# Fitting a nanobody to a cyanobacterial AIG2-like protein

How does a binder cover exposed hydrophobic side chains while satisfying the acidic groups and backbone atoms beside them? Burying the former is generally favorable, but polar groups that lose their water need new hydrogen-bond partners. That was the problem posed by our target, a gamma-glutamylcyclotransferase AIG2-like domain-containing protein from Cyanophyceae.

The target sequence: MLKVFVYGTLQPGEANFPRYCAPYHPHIEKAFIPGKLYQLPVGYPALTPEPGWVEGCLLRFRDPNVLGKLDVLEDYQPGRSPSLNEYQRRQAPVYTETKTLLTEAWVYGMTPEKVAQLGGTPFSGSRWTANQNFSNF

The starting binder, a nanobody of 119 residues: EVQLVESGGGLVKPGGSLRLSCAASGFTVSSRRMFWFRQAPGKEREFVSAILEGGRTQYADSVKGRFTISRDNAKNSLYLQMNSLRAEDTAVYYCVTPRNEYRPGPYYWGQGTLVTVSS

A model of the two together, with the target as the first chain:
Amino acid sequence: MLKVFVYGTLQPGEANFPRYCAPYHPHIEKAFIPGKLYQLPVGYPALTPEPGWVEGCLLRFRDPNVLGKLDVLEDYQPGRSPSLNEYQRRQAPVYTETKTLLTEAWVYGMTPEKVAQLGGTPFSGSRWTANQNFSNF
Amino acid sequence: EVQLVESGGGLVKPGGSLRLSCAASGFTVSSRRMFWFRQAPGKEREFVSAILEGGRTQYADSVKGRFTISRDNAKNSLYLQMNSLRAEDTAVYYCVTPRNEYRPGPYYWGQGTLVTVSS
């Protein structure tokens, strides 16, 4: 069972869920992670390990090969220099809304330094959603 | 094939102005988020400015109020007007667009154009 915490475009109802998650029929559960949420000018969010509390979803996949497909989507390569990856993939504890530990899960996070290099700004809410103004496409 | 070709770099004195251009081919500049990034010697590439699909603009704090991003849809081109230039603005400037929306790299990058701000 592959466990992934998603907080951005891979959430149910967000742009990448239908292509990259839905075909594998994951179990979906609301979940929370300690961290700080940023909006990047490139159009997707970033999560840092700074103090904060972020709502997302815990996805459970039966097929462990989904992780490699998500790595391709996130342009994460474990064998290359960390500076060449926008996101770093790590195991992290995820929680219920009442702060009870659910499990460890994979998450794609970013350092505060990388967020600054990409022009990220703090997101004012605890749950990211794409700006409703994506209607231009 | 997507191509981005920057021009307009050069040597300029502090306080001066310079206008960078980026000619795009293989896509329509109005249909994508377009960016300027820069890389100073010995440093990582960093965000300078963006113009989003709907025309909304964003700027790094270090350039806000001095630089203006724009596009010309008839010429399929992106521009960066740089005013009140400082020595710390010395860098290679890159025109950038994501290969795919709503996901991290890889991006399409131009070859870059050098801007040197020096007495």

Every structure and binding effect here came from computational prediction, not from laboratory measurement. Residues are numbered sequentially along each chain, without an antibody numbering scheme.

At the start, the binder's CDR1 and CDR2 loops met target P41 and V42, while its framework lay against target Q117 to G119. CDR3 reached a mixed surface that included target Y44, L73, E74, E86 and Y87. Each variant was built from, and compared with, the best design so far, which we will call the parent sequence.

## R33W

Binder R33, in CDR1, rested against target V42 and hydrogen-bonded to its backbone. In simulations of the complex, the R33W variant was predicted to bind far less favorably than the parent sequence.

No reliable binding arrangement emerged. Tryptophan may have been hard to accommodate among these particular neighbors.

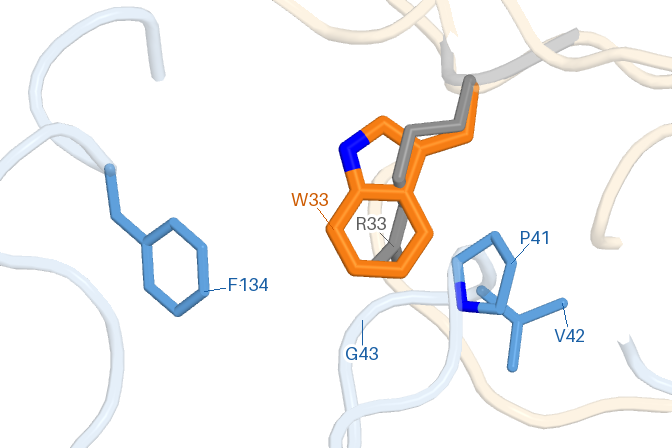
R33W is overlaid on the earlier design's pose, with the old side chain gray, the new one orange, and target P41, V42, G43 and F134 blue. Dashes in these pictures mark polar contacts in a single prediction; a bond that most other predictions lack is treated as absent in the text.

## P98Q

Binder P98, in CDR3, had no lasting contact with the target. The P98Q variant looked like a worse binder than the parent sequence in the prediction.

The glutamine reached target V42, but binder P104 lost its contact with target E86. In this setting, a gain at one point in the loop may have cost the fit at another.

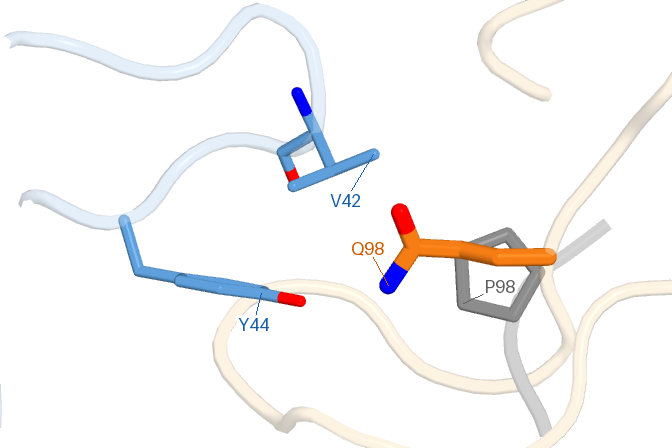
P98Q is shown with target V42 and Y44.

## R32W and E101D

Neither binder R32 in CDR1 nor E101 in CDR3 touched the target consistently. The variant with R32W and E101D was predicted to bind worse.

Its placement was uncertain, so the contacts offered no explanation, and neither change could be blamed alone.

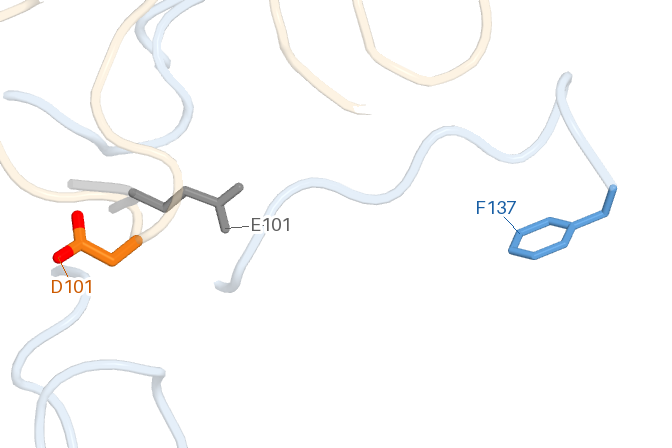
E101D is shown with target F137.

## L52D and P104V

Binder L52, in CDR2, grazed target P41, whereas binder P104, in CDR3, nestled among target Y44, E74, E86 and Y87. When modelled with the target, the variant with L52D and P104V bound far less favorably than the parent sequence.

It found no dependable pose. Proline restrains a loop and sits well against aromatic rings, while aspartate is costly to bury, so either change could have been responsible.

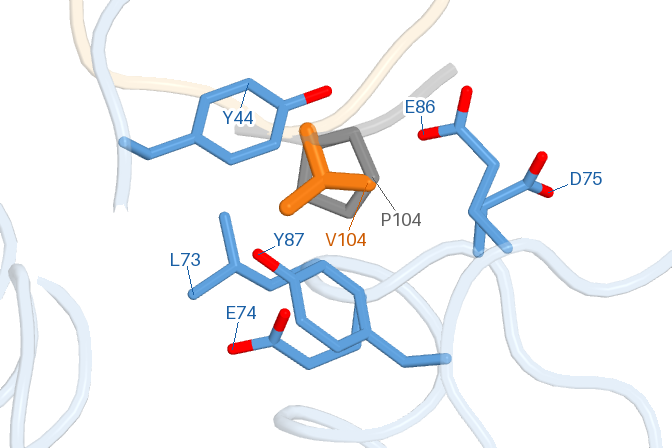
P104V is shown among target Y44, L73, E74, D75, E86 and Y87.

## Y102L, R103Y and Y107G

In CDR3, binder Y102 touched target A15 and hydrogen-bonded through its backbone to target N16. Binder R103 lay against target L73 and hydrogen-bonded to target Y20 and the V72 backbone, while binder Y107 hydrogen-bonded to target Y44 and E86. With Y102L, R103Y and Y107G, the computed variant looked like a far worse binder.

It could not be placed with confidence. Replacing several hydrogen-bonding side chains at once plausibly unsettled the loop.

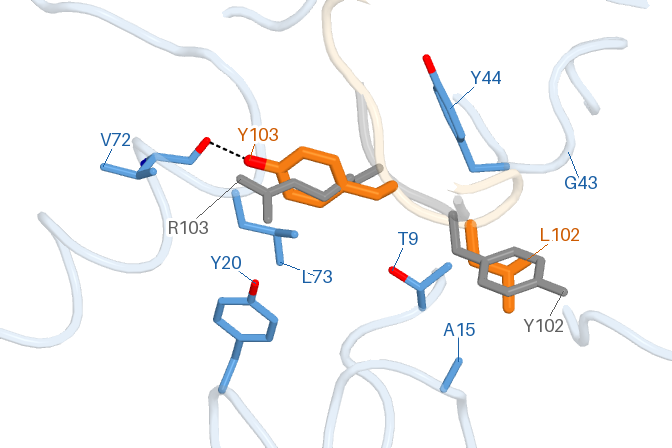
R103Y and Y102L are shown with target T9, A15, Y20, G43, Y44, V72 and L73.

## S31E, R33W and R103K

Binder S31 had no regular partner, binder R33 held target V42, and binder R103 met target Y20, V72 and L73. The variant combining S31E, R33W and R103K was predicted to bind far worse.

No trustworthy pose resulted. R33W alone had already fared badly in this parent sequence, so we learned little about the other changes.

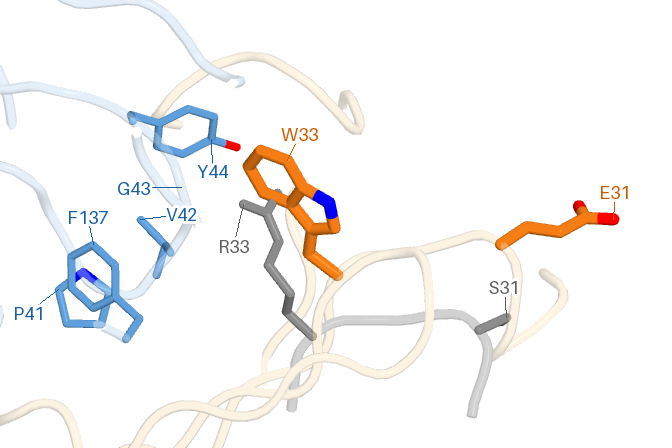
R33W and S31E are shown with target P41, V42, G43, Y44 and F137.

## R33W and L52Y

Binder R33 and L52 faced adjacent target residues, the former bonding to the V42 backbone and the latter brushing P41. In simulations, the variant with R33W and L52Y was predicted to bind more favorably, and it became the parent sequence.

W33 lay against target V42, G43 and F134, and Y52 hydrogen-bonded to the backbone of target P41. Binder E46 also gained contact with target Q117. Since R33W alone had fared badly, L52Y made the difference, perhaps by supplying a backbone hydrogen bond in place of the arginine's. Whether the tyrosine needed the tryptophan went untested.

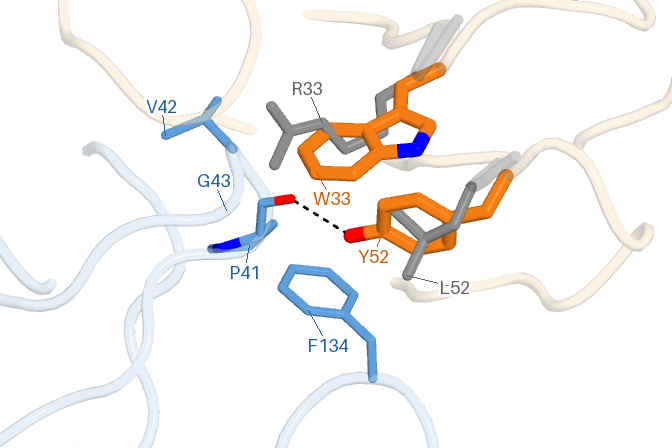
R33W and L52Y are shown with target P41, V42, G43 and F134.

## R56L and Y107W

Binder R56, in CDR2, leaned on target F137, while binder Y107 touched target V42 and hydrogen-bonded to target Y44 and E86. The variant with R56L and Y107W looked, by prediction, like a far worse binder than the parent sequence.

Its position on the target was unresolved. Tryptophan is bulkier than tyrosine and lacks its hydroxyl, a likely problem here, although R56L may have contributed.

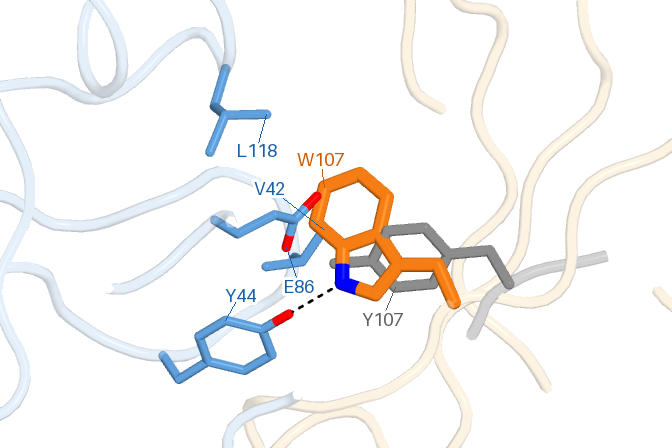
Y107W is shown with target V42, Y44, E86 and L118.

## Y102D and G105A

Binder Y102 engaged target A15 and N16, and binder G105 skimmed target D75 and E86. The variant with Y102D and G105A was computed to bind worse.

The pose shifted, leaving D102 without a steady partner and A105 just reaching target Y44. Binder E44 traded its contact with target Q117 for a salt bridge to target K114, binder F37 left target L118, and binder R103 lost its bond to target Y20. Losing either the aromatic ring or glycine's flexibility might have moved the nanobody.

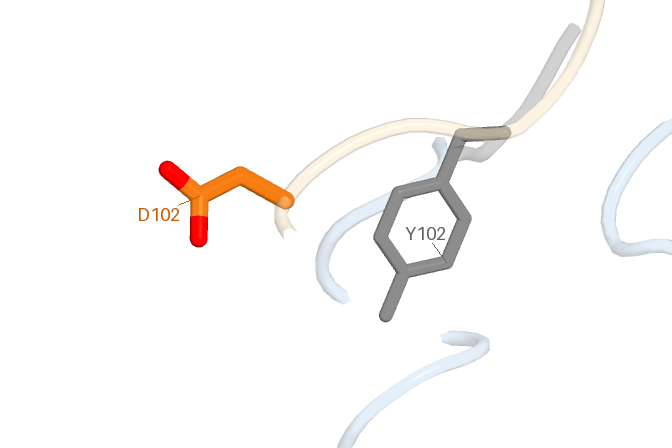
Y102D is shown with the old binder overlaid on the new pose and no target residue near enough to draw.

## P106S

Binder P106, in CDR3, made only glancing contact with target D75. In the simulated complex, the P106S variant was computed to bind more favorably than the parent sequence, and the change was carried forward.

The serine itself held no steady contact. Binder Y102, however, gained target T9 and G43, and binder P104 gained target L73. Meanwhile, binder R103 let go of target V72 and L73, and binder F37 of target L118. Removing this proline may have freed the loop to settle differently.

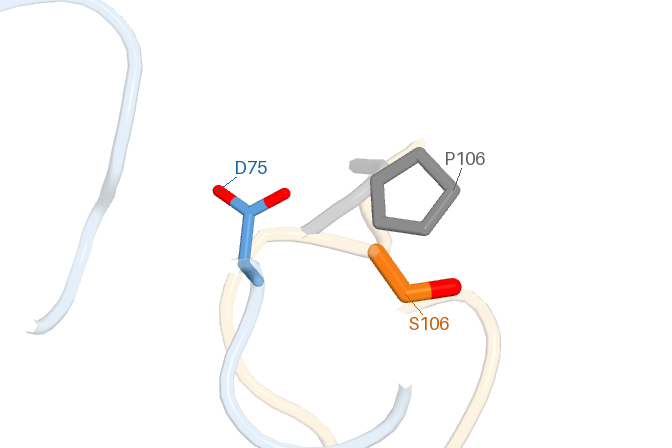
P106S is shown with target D75.

## Q58I and P104W

Binder Q58, in CDR2, touched target P41, and binder P104 now sat among target Y44, L73, E74, E86 and Y87. The modelled variant with Q58I and P104W looked like a far worse binder.

No convincing pose appeared. Tryptophan was probably too large for the proline's niche, though its effect could not be separated from that of Q58I.

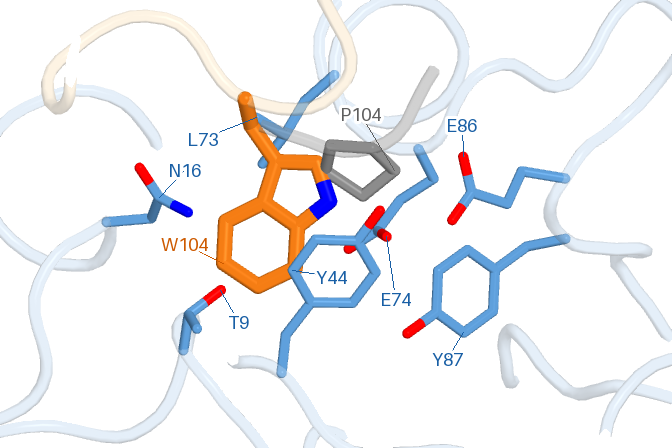
P104W is overlaid on the earlier design's pose, with target T9, N16, Y44, L73, E74, E86 and Y87.

## P98Q, E101R and R103K

Binder P98 and E101 still lacked steady contacts. Binder R103 hydrogen-bonded to target Y20 but lay near the like charge of target R19. The variant with P98Q, E101R and R103K was predicted to bind better, and all three changes entered the parent sequence.

Q98 pressed against target V42 and hydrogen-bonded to its backbone, R101 grazed target V42 and Y44, and K103 rested on target L73. Binder Y107 added packing against target E86. The new backbone bond and reduced repulsion may have helped, but P98Q alone had been unfavorable earlier, so any benefit from it apparently depended on context.

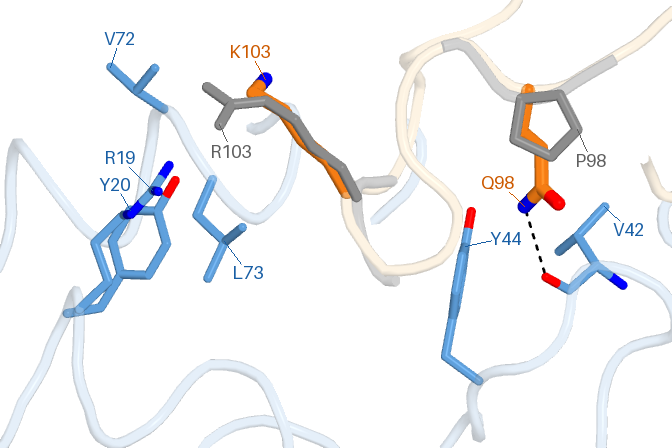
R103K and P98Q are shown with target R19, Y20, V42, Y44, V72 and L73.

## F35L, G54F and Q58F

Binder F35, in CDR1, covered target P41 and V42. In CDR2, G54 had no consistent contact and Q58 touched target P41. From simulations of the complex, the variant with F35L, G54F and Q58F was expected to bind less favorably than the parent sequence.

F54 met target N136 and F137, forming a backbone-to-backbone hydrogen bond with the latter. F58 touched target P41 and T121, and binder F37 regained target L118. Yet L35 scarcely reached target V42, and that lost cover may have outweighed the additions.

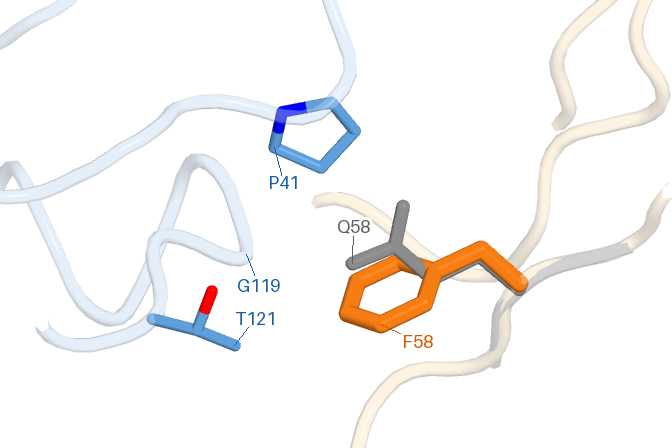
Q58F is shown with target P41, G119 and T121.

## F35Y, Q58L and G105K

Binder F35 lay over target P41 and V42, binder Q58 adjoined target P41, and the backbone of binder G105 hydrogen-bonded to target E86. With F35Y, Q58L and G105K, the variant looked like a far worse binder in the prediction.

Y35 kept only target V42, and L58 kept target P41. K105 formed a salt bridge with target D75, touched target E86 and bonded to the target L84 backbone, but approached the positive target R80. Binder P104 and Y107 both lost packing against target E86, suggesting a disturbed loop, though no single change was isolated.

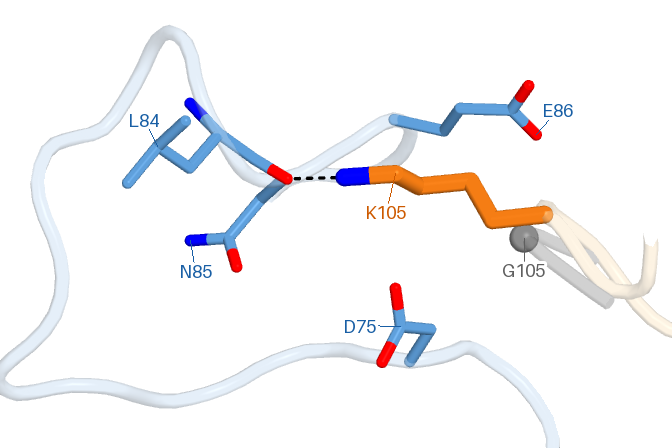
G105K is shown with target D75, L84, N85 and E86.

## R101E

Binder R101 only brushed target V42 and Y44, and R101E restored the original glutamate. This variant was predicted to bind far worse than the parent sequence.

E101 made no lasting contact, and binder P104 and G105 lost their respective packing and hydrogen bond with target E86. The arginine therefore mattered here despite its sparse contacts, perhaps because positive charge helped seat the loop against an acidic surface. That might also explain why P98Q had fared poorly alongside E101.

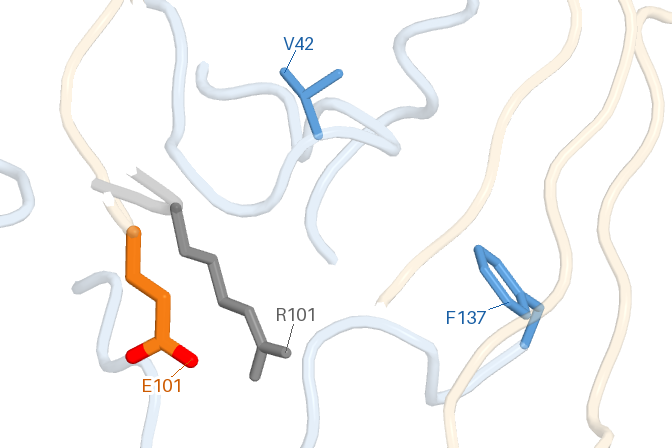
R101E is shown with target V42 and F137.

## What the predictions favored

The best design carried R33W, L52Y, P98Q, E101R, R103K and P106S. It was predicted to bind far better than the starting nanobody, with a confidently modelled interface.

Its sequence: EVQLVESGGGLVKPGGSLRLSCAASGFTVSSRWMFWFRQAPGKEREFVSAIYEGGRTQYADSVKGRFTISRDNAKNSLYLQMNSLRAEDTAVYYCVTQRNRYKPGSYYWGQGTLVTVSS

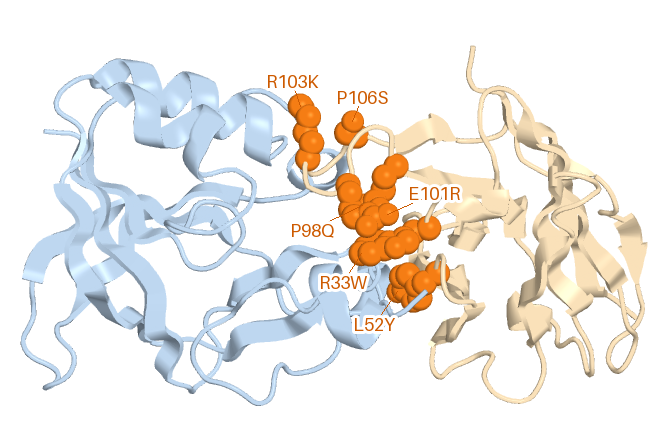
The whole final complex is shown with the target pale blue, the binder pale orange, and side chains that differ from the start as orange spheres.

Around target P41 and V42, the predictions favored aromatic cover paired with hydrogen bonds to the target backbone. Binder W33 and F35 supplied the cover, and Y52 and Q98 the bonds. Framework F47, which was never varied, lay against target P41, L118 and G119.

Around target Y44 and E86, they favored a CDR3 with a compact proline at 104, glycine at 105 and a hydrogen-bonding tyrosine at 107. The preferred loop also had a positive side chain at 101, tyrosine at 102, lysine at 103 and serine in place of proline at 106.

They argued against glutamate at binder position 101 in the final loop, and against W33 without Y52. Variants replacing binder F35, Q58, Y102, P104, G105 or Y107 also fared worse, though always with several changes at once. Added contacts, even a salt bridge, did not improve predicted binding when packing on target P41, V42 or E86 was lost.